# Mutating a minibinder against a ferritin-like protein

The target is a ferritin-like domain-containing protein from Nocardioidaceae. Its binding site is a mostly helical surface where alanine, valine and leucine side chains lie among arginines and acidic residues.

Target sequence: MTPLQALQRTLAGEHAAVYVYGVLGGRVSLSREPELAGLLSTAYVVHRGRRDQLTAMVRAKGGDPVAAEVSYELPNAATTQAQLRSAALVTERRCSATYADMAGSTSRADRRWAVDALTDTAVRELGFGGRPDAYPGVAEL

The binder is a 91-residue minibinder that meets this site with its first and second helices.

Starting binder sequence: NEEIAYILKQLLKALQKVLERLKNEDDEDVSSIIAVGLKLMRVAALFAPDKEKIEGFIEKFEEARGNKEKLIEILEEFIEVLKEEIEELEQ

A model of the two together, with the target as the first chain:
Amino acid sequence: MTPLQALQRTLAGEHAAVYVYGVLGGRVSLSREPELAGLLSTAYVVHRGRRDQLTAMVRAKGGDPVAAEVSYELPNAATTQAQLRSAALVTERRCSATYADMAGSTSRADRRWAVDALTDTAVRELGFGGRPDAYPGVAEL
Amino acid sequence: NEEIAYILKQLLKALQKVLERLKNEDDEDVSSIIAVGLKLMRVAALFAPDKEKIEGFIEKFEEARGNKEKLIEILEEFIEVLKEEIEELEQ
């Protein structure tokens, strides 16, 4: 896979992530699940930022950034608060696989970007897969 | 060498968080934590100078499923190996 192809696959993944988090954010209960709502809001901002960065990176290589689809299949029905958390976890796992592939297919600044995204997503996976009372966003910040 | 050292440092930071999470988890369900740890170790194997050593740790970590104390020991050893490789790369 060429570096440009890797960037485009990663950008396509961000388009899907942005869509999913938009849906999850609209369904989360702020009153019942304020911690989950915060995690989803932060993840939405992060993935929009990554989408914009990858768009610029694709253009810098002379490519035409892949467009978002009109809609995407959600990882699950996303009807309960537990399903929202599970859908977010699946989304981060999919992105993580894409960042790992990008790190292996690119070099220099693009590889650093992929490793930074991979490690940030790994920490986010711990948050969506962990127990709410244990940390760090509640106790430390 | 600077690029590889940077990559291993980022993986090290993330693996240290995995270790802290694993040590502090009272629950029996650590499968999500294990999955993240294995993923980070597999990425380290792509870039580390001694790939065979890293892959040996991955195998031991996978075989230690169901034994949290062993998983902690293996991950602690792995983190020390990464620190040594980073130091060698920065010489």
């Amino acid at each position: 896979m060429t570096p440009l192809q890797a960037l485009q696959r990663t950008l396509a993944g961000e388009h899907a992530a942005v869509y999913v988090y938009g849906v999850l954010g609209g369904r989360v209960s702020l009153s019942r699940e304020p911690e989950l709502a915060g995690l989803l809001s932060t993840a939405y901002v992060v993935h929009r930022g990554r989408r914009d960065q990858l768009t610029a990176m694709v253009r810098a290589k002379g490519g035409d950034p892949v467009a978002a689809e009109v809609s995407y299949e959600l990882p699950n029905a996303a009807t309960t608060q537990a399903q929202l958390r599970s859908a977010a976890l699946v989304t981060e796992r999919r992105c993580s696989a894409t960042y790992a592939d990008m790190a292996g297919s690119t070099s220099r600044a693009d590889r650093r970007w992929a490793v930074d995204a991979l490690t940030d997503t790994a920490v986010r996976e711990l948050g969506f897969g962990g127990r709410p009372d244990a940390y760090p966003g509640v106790a430390e910040l | 060498n600077e690029e590889i050292a940077y990559i291993l440092k980022q993986l090290l930071k993330a693996l240290q968080k995995v270790l802290e999470r694993l040590k502090n988890e009272d629950d029996e369900d650590v499968s999500s934590i294990i999955a993240v740890g294995l993923k980070l170790m597999r990425v380290a194997a792509l870039f580390a100078p001694d790939k065979e050593k890293i892959e040996g740790f991955i195998e031991k970590f996978e075989e230690a499923r169901g034994n949290k104390e062993k998983l902690i020991e293996i991950l602690e050893e792995f983190i020390e190996v990464l620190k040594e490789e980073i130091e060698e790369l920065e010489q």

Every structure and effect described here comes from computational prediction, not measurement. Each mutant is made from, and compared with, the baseline, meaning the best design so far.

## Y6F and F47R

I'm planning to introduce Y6F in helix 1 and F47R in helix 2. What happens to binding?

Result: Predicted binding decreases sharply, and the starting design remains the baseline. Binder Phe6 still rests against target Arg112 but lacks the hydroxyl that hydrogen-bonds to Asp116. Binder Phe47 lies against target Ala103 and Arg111; its replacement bonds to the Ala103 backbone but brings positive charge close to Arg111. Either the lost bond or the repulsion could be responsible.

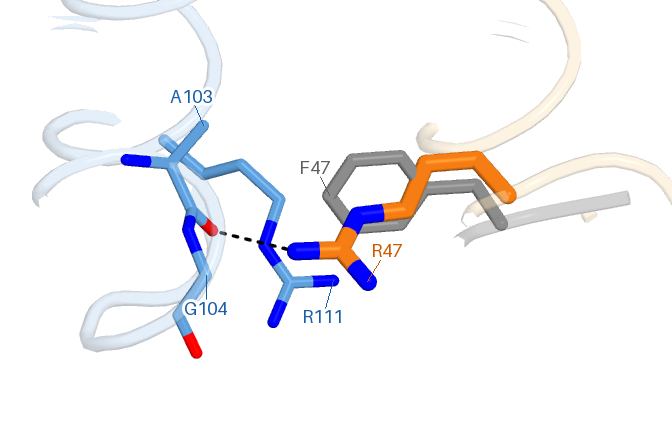
F47R is shown by target Ala103, Gly104 and Arg111, with the old side chain gray, the new one orange and target residues blue. Here and below, any dashes link polar atoms that lie close in one sampled model; the discussion ignores those that don't recur across predictions.

## Y6H

Does Y6H leave the binder binding the target better or worse than the baseline?

Result: Worse, by prediction, so it is dropped. Binder His6 keeps the contact with target Arg112 but loses the hydrogen bond to Asp116. Histidine can donate such a bond, but it is probably too short to stand in for tyrosine here.

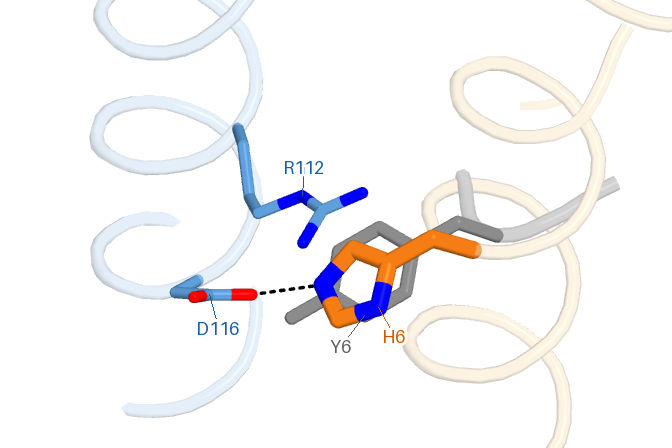
Y6H is shown beside target Arg112 and Asp116.

## I33L

What is your verdict on I33L in helix 2: tighter, looser or the same binding?

Result: Looser in the prediction, so isoleucine stays. Both side chains touch target Leu126, but in the mutant, binder Leu40 loses contact with target Ala122. Moving the side chain's branch point may alter how helix 2 sits.

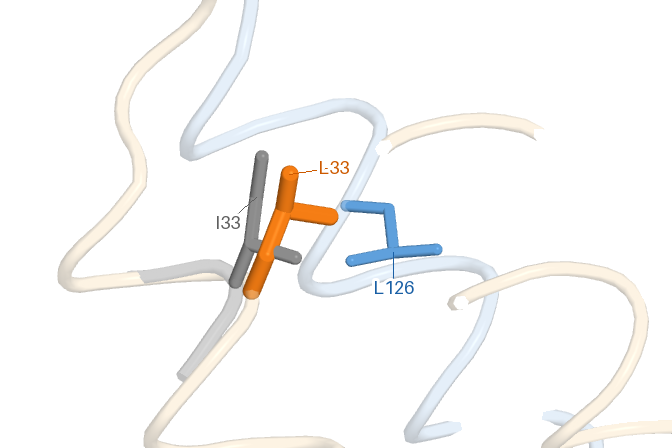
I33L is shown next to target Leu126.

## R21Y

Weaker or stronger: the binder with R21Y in helix 1?

Result: Stronger, as predicted binding goes, and this becomes the baseline. Binder Arg21 only grazes target Leu126, Gly129 and Gly130, whereas Tyr21 settles against Leu126 and Gly130. A ring plausibly covers this uncharged patch better than a flexible, charged chain. Binder Ser32 also gains a hydrogen bond to target Arg93.

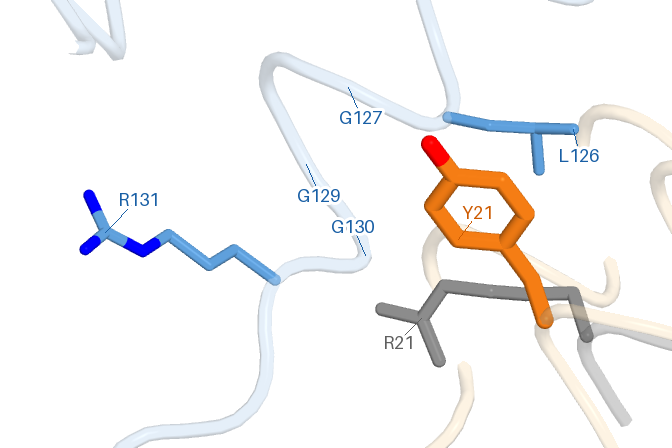
R21Y is shown with target Leu126, Gly127, Gly129, Gly130 and Arg131.

## V36L and L40H

Suppose I introduce V36L and L40H in helix 2. What happens to binding?

Result: Computed binding falls steeply, and neither mutation is kept. Binder Leu36 retains valine's contacts with target Ala122, Glu125 and Leu126, but His40 only skims the surface around Ala122, where Leu40 sits snugly. Binder Lys17, Ser32 and Ile33 also lose their respective contacts with target Val123, Arg93 and Leu126. Extra bulk at position 36, a polar ring at 40, or both may unseat the helices.

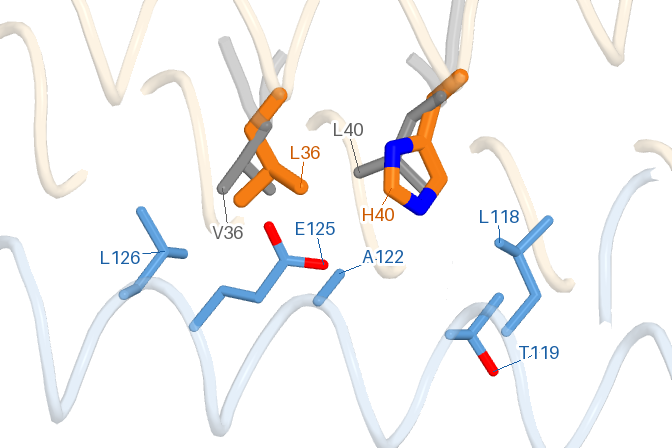
V36L and L40H are shown facing target Leu118, Thr119, Ala122, Glu125 and Leu126.

## E2K and A14K

With E2K and A14K in helix 1, does the binder hold the target better or worse than the baseline does?

Result: Much worse in the prediction, and both are discarded. In the baseline, binder Glu2 hardly reaches target Arg112, while Ala14 fits against target Thr119. The mutant cannot be placed reliably on the target, so its contacts are unknown. Lysine may crowd the space alanine occupies, but that mutation is not tested alone.

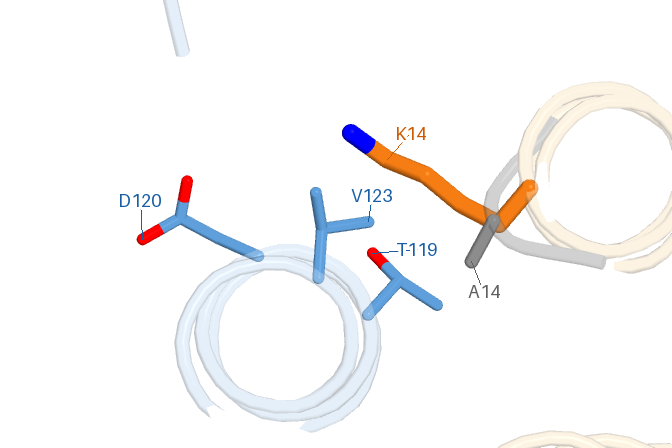
A14K is shown with target Thr119, Asp120 and Val123.

## N24A

Tighter, looser or the same: what is the verdict on N24A in helix 1?

Result: About the same predicted binding, and the baseline stands. Binder Asn24 merely brushes target Pro132, and Ala24 makes no lasting contact, so there seems little to lose here.

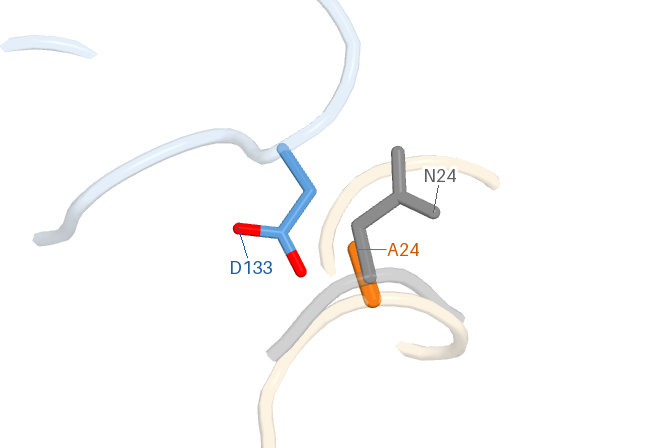
N24A is shown with target Asp133.

## Q10W

Weaker or stronger: the binder with Q10W in helix 1?

Result: It is predicted to be far weaker, so Q10W is dropped. Binder Gln10 touches target Val115. Trp10 keeps that contact, reaches target Asp116 and Thr119, and hydrogen-bonds to Asp116, while binder Ser32 loses its bond to target Arg93. The local contacts do not explain so large a loss, though the bulky ring may disturb the wider fit.

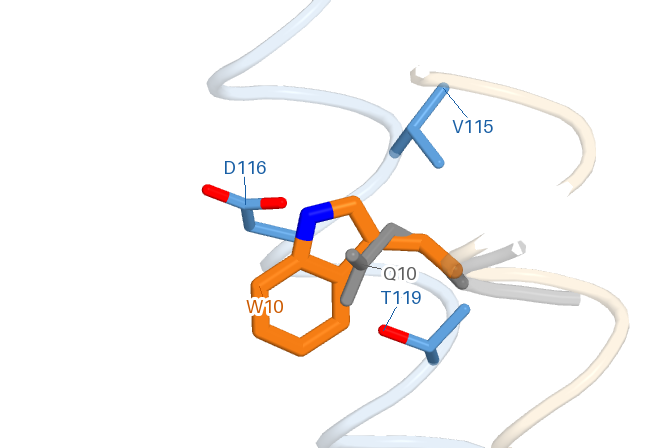
Q10W is shown beside target Val115, Asp116 and Thr119.

## Y21S

If I introduce Y21S, what happens to binding?

Result: Modelled binding decreases greatly, so Tyr21 stays. Binder Ser21 still meets target Leu126 but no longer Gly130. The small polar side chain probably covers too little of the patch beneath the ring.

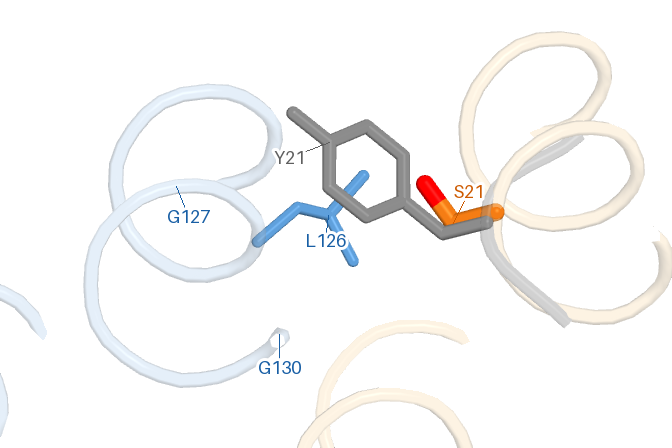
Y21S is shown with target Leu126, Gly127 and Gly130.

## E3W and I7F

With E3W and I7F in helix 1, is binding better or worse than the baseline?

Result: Far worse, by prediction, and neither is kept. Binder Trp3 lies against target Arg108 and Arg112 but gives up the salt bridge from Glu3 to target Arg111. Binder Phe7 adds target Arg112 to isoleucine's contacts with Arg111 and Val115. The whole binder shifts, gaining some contacts but separating its Ser32 from target Arg93 and its Phe47 from target Ala103. The rings together may be too large for the original fit.

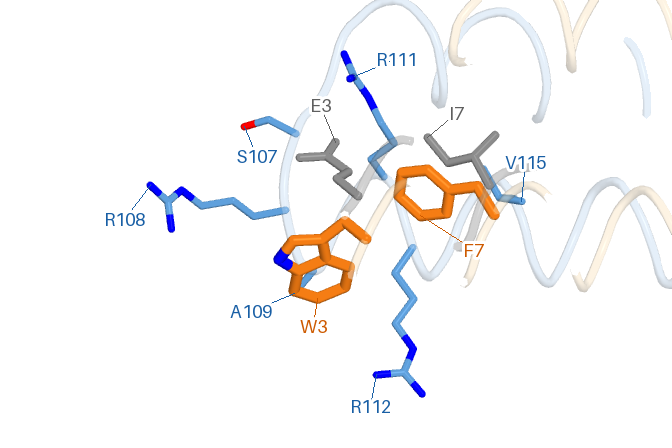
E3W and I7F are shown among target Arg108, Arg111, Arg112 and Val115.

## E3K and S32D

What is your verdict on E3K in helix 1 with S32D in helix 2: tighter, looser or the same?

Result: Predicted binding is much looser, and the baseline is unchanged. In the baseline, binder Glu3 pairs with target Arg111 and binder Ser32 bonds to target Arg93. No dependable arrangement emerges for the mutant. Lys3 might repel target Arg111, and Asp32 might repel target Glu125, but both ideas are conjecture.

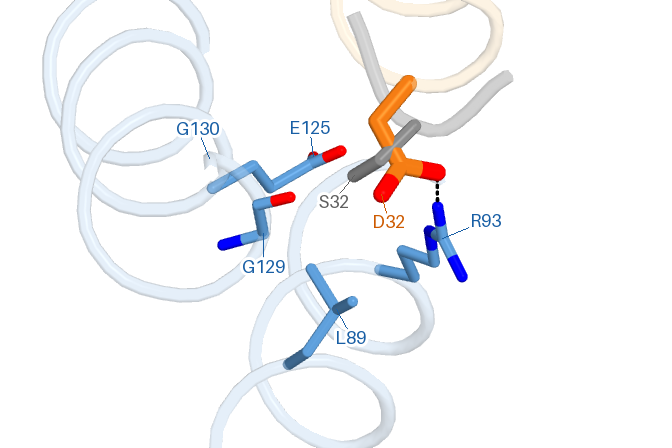
S32D is shown with target Leu89, Arg93 and Glu125.

## Q10K and S32N

Is the binder weaker or stronger with Q10K and S32N?

Result: Stronger in the prediction, and both mutations join the baseline. Binder Lys10 keeps glutamine's contact with target Val115 and adds a salt bridge to Asp116, against which binder Tyr6 now also rests. Binder Asn32 preserves the bond to target Arg93, touches Leu89 and hydrogen-bonds to the Glu125 backbone. Both changes look chemically useful, and neither can take sole credit.

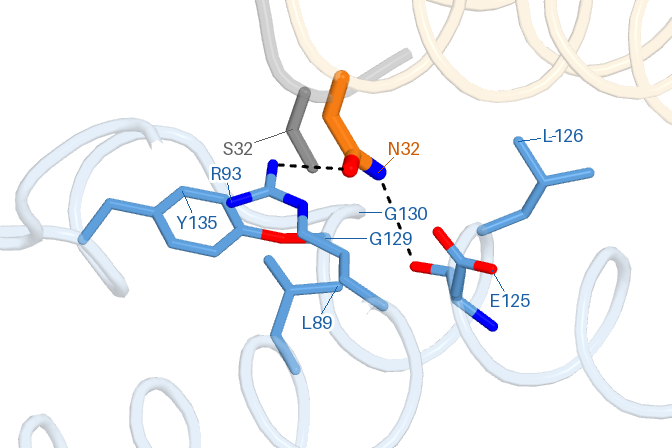
S32N is shown near target Leu89, Arg93, Glu125 and Leu126.

## E3Q and K17E

I'm planning to introduce E3Q and K17E in helix 1. What happens to binding?

Result: Predicted binding stays roughly put, so neither is adopted. Binder Glu3 is only marginally in touch with target Arg108 and Arg111 in this baseline, and Gln3 hydrogen-bonds to the Arg108 backbone. Binder position 17 contacts target Val123 with either charge, perhaps through the carbon portion of its side chain.

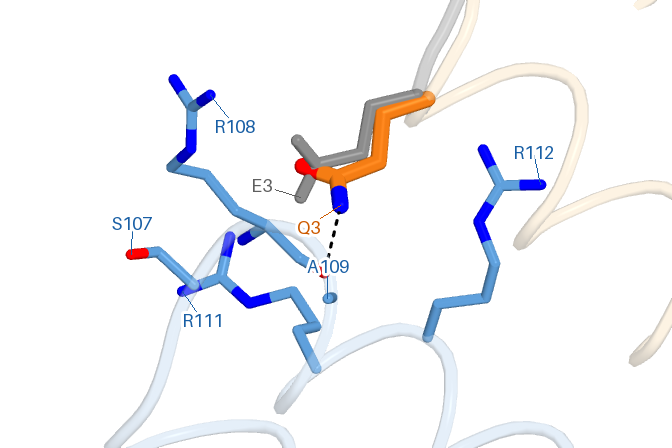
E3Q is shown beside target Arg108, Arg111 and Arg112.

## N32S and P49L

Do N32S and the loop mutation P49L leave binding better or worse than the baseline?

Result: Worse, as computed, and both are dropped. Binder Ser32 lacks asparagine's hydrogen bonds to target Arg93 and the Glu125 backbone, and scarcely reaches Leu89. Binder position 49 has no consistent target contact either way. This points toward Asn32 as useful, although removing the loop proline could also matter.

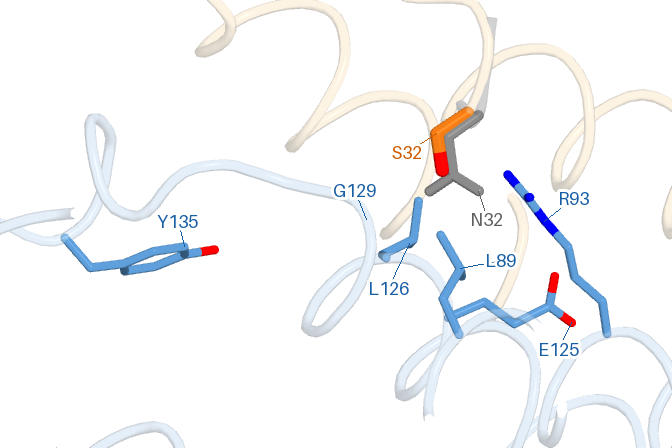
N32S is shown with target Leu89, Arg93, Glu125 and Gly129.

## E25I and F47L

What is the verdict on E25I in a loop with F47L in helix 2: tighter, looser or the same?

Result: About the same in the prediction, so the baseline holds. Binder Leu47 keeps contact with target Arg111 but loses Ala103. Binder Ile25 grazes target Gly130 and Pro132, whereas Glu25 has no stable partner. New contacts from binder Glu3, Leu11 and Tyr21 to target Arg108, Val115 and Pro132, respectively, may offset the loss.

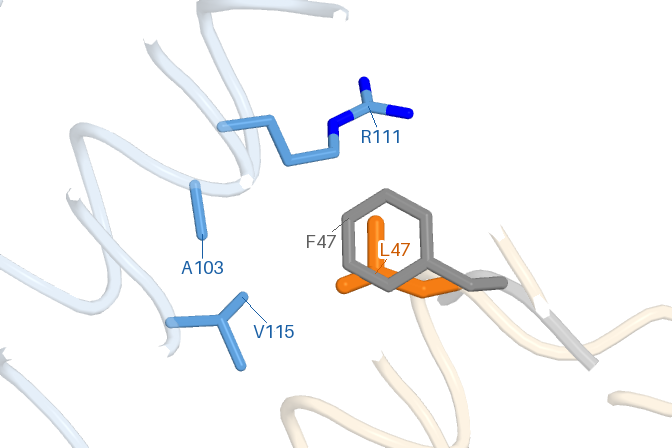
F47L is shown by target Ala103, Arg111 and Val115.

## Y6R

Is the binder weaker or stronger with Y6R?

Result: Far weaker, by prediction, and tyrosine stays. Binder Tyr6 lies against target Arg112 and Asp116 and hydrogen-bonds to the latter, while Arg6 holds no persistent contact. Arginine could in principle pair with Asp116, but neighboring Arg112 may repel it.

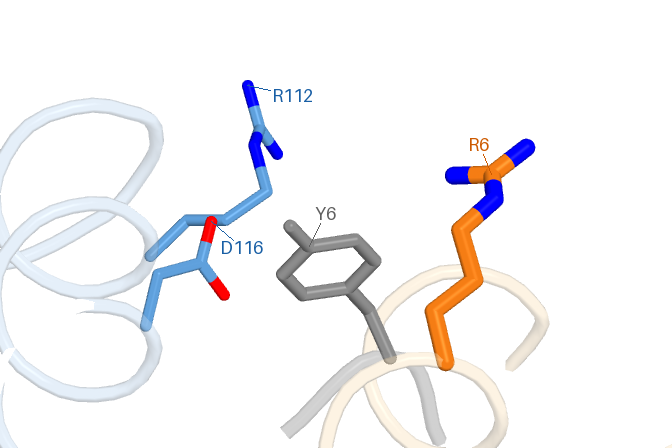
Y6R is shown with target Arg112 and Asp116.

## K39R

Suppose I introduce K39R in helix 2. What happens to binding?

Result: Predicted binding increases, making this the baseline. Binder Arg39 keeps lysine's contact and hydrogen bond with target Ser96 and gives up the salt bridge to Glu125, but spreads across Ala97, Ala100 and Leu118. Binder Val43 also gains contact with target Ala100. The broader packing appears to outweigh the lost charge pair.

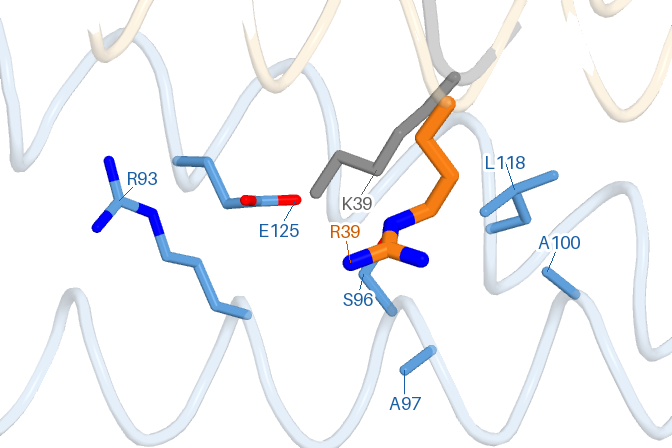
K39R is shown among target Ser96, Ala97, Ala100, Leu118 and Glu125.

## Y21M

Does Y21M leave binding better or worse than the baseline?

Result: Worse in the prediction, so Tyr21 is retained. In this baseline the binder's ring rests on target Leu126 and Pro132, whereas Met21 touches Leu126 and Val138. Since arginine and serine also fare worse here, a broad, rigid ring seems to suit this patch.

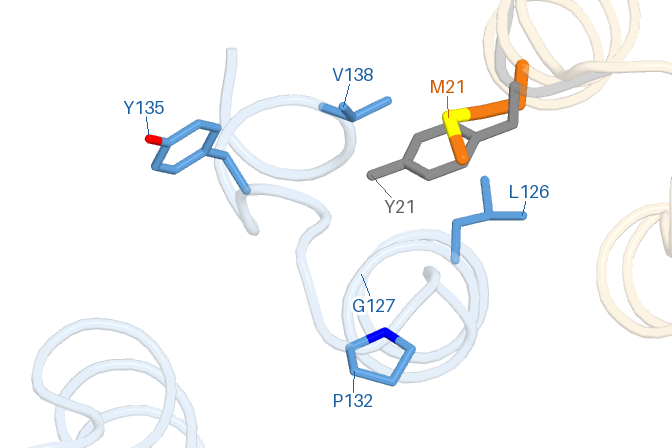
Y21M is shown with target Leu126, Pro132 and Val138.

## The resulting design

The best design overall carries Q10K, R21Y, S32N and K39R. It is predicted to bind far better than the starting design, and its interface is modelled with confidence.

Final binder sequence: NEEIAYILKKLLKALQKVLEYLKNEDDEDVSNIIAVGLRLMRVAALFAPDKEKIEGFIEKFEEARGNKEKLIEILEEFIEVLKEEIEELEQ

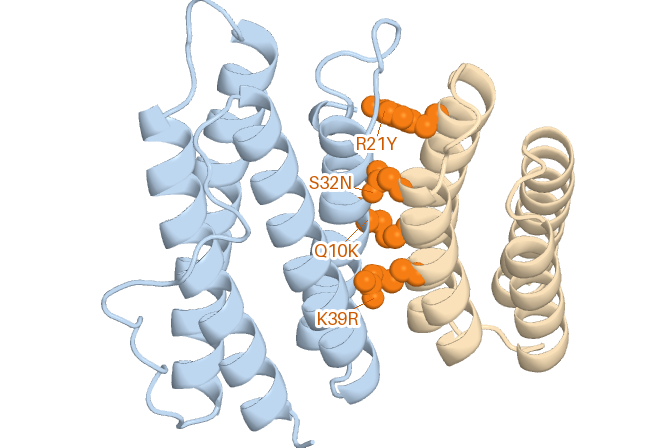
The whole final complex is shown with the target pale blue, the binder pale orange and the side chains that differ from the start as orange spheres.

## What this target wants from a binder

On binder helix 1, the predictions favor Tyr6, whose ring meets target Arg112 and whose hydroxyl reaches Asp116, and Tyr21, which covers target Leu126 and Pro132. They also favor, as a pair, a positive Lys10 facing target Asp116 and a neutral Asn32 on helix 2 bonding to target Arg93 and the Glu125 backbone. At binder position 39, they prefer arginine stretched over target Ser96, Ala97, Ala100 and Leu118.

Compact nonpolar side chains at binder Ile7, Ala14, Ile33, Val36, Leu40 and Val43 line the middle of the interface, chiefly along the target helix from Val115 to Leu126. Binder position 47 accepts phenylalanine or, in a paired mutant, leucine. Positions 3, 17, 24 and 25 also tolerate certain substitutions.

The predictions argue against the tested replacements for either tyrosine, against tryptophan at position 10, and even against leucine at 33. Paired mutants suggest, less certainly, avoiding extra bulk or polarity in the middle of the interface and positive charge near target Arg111.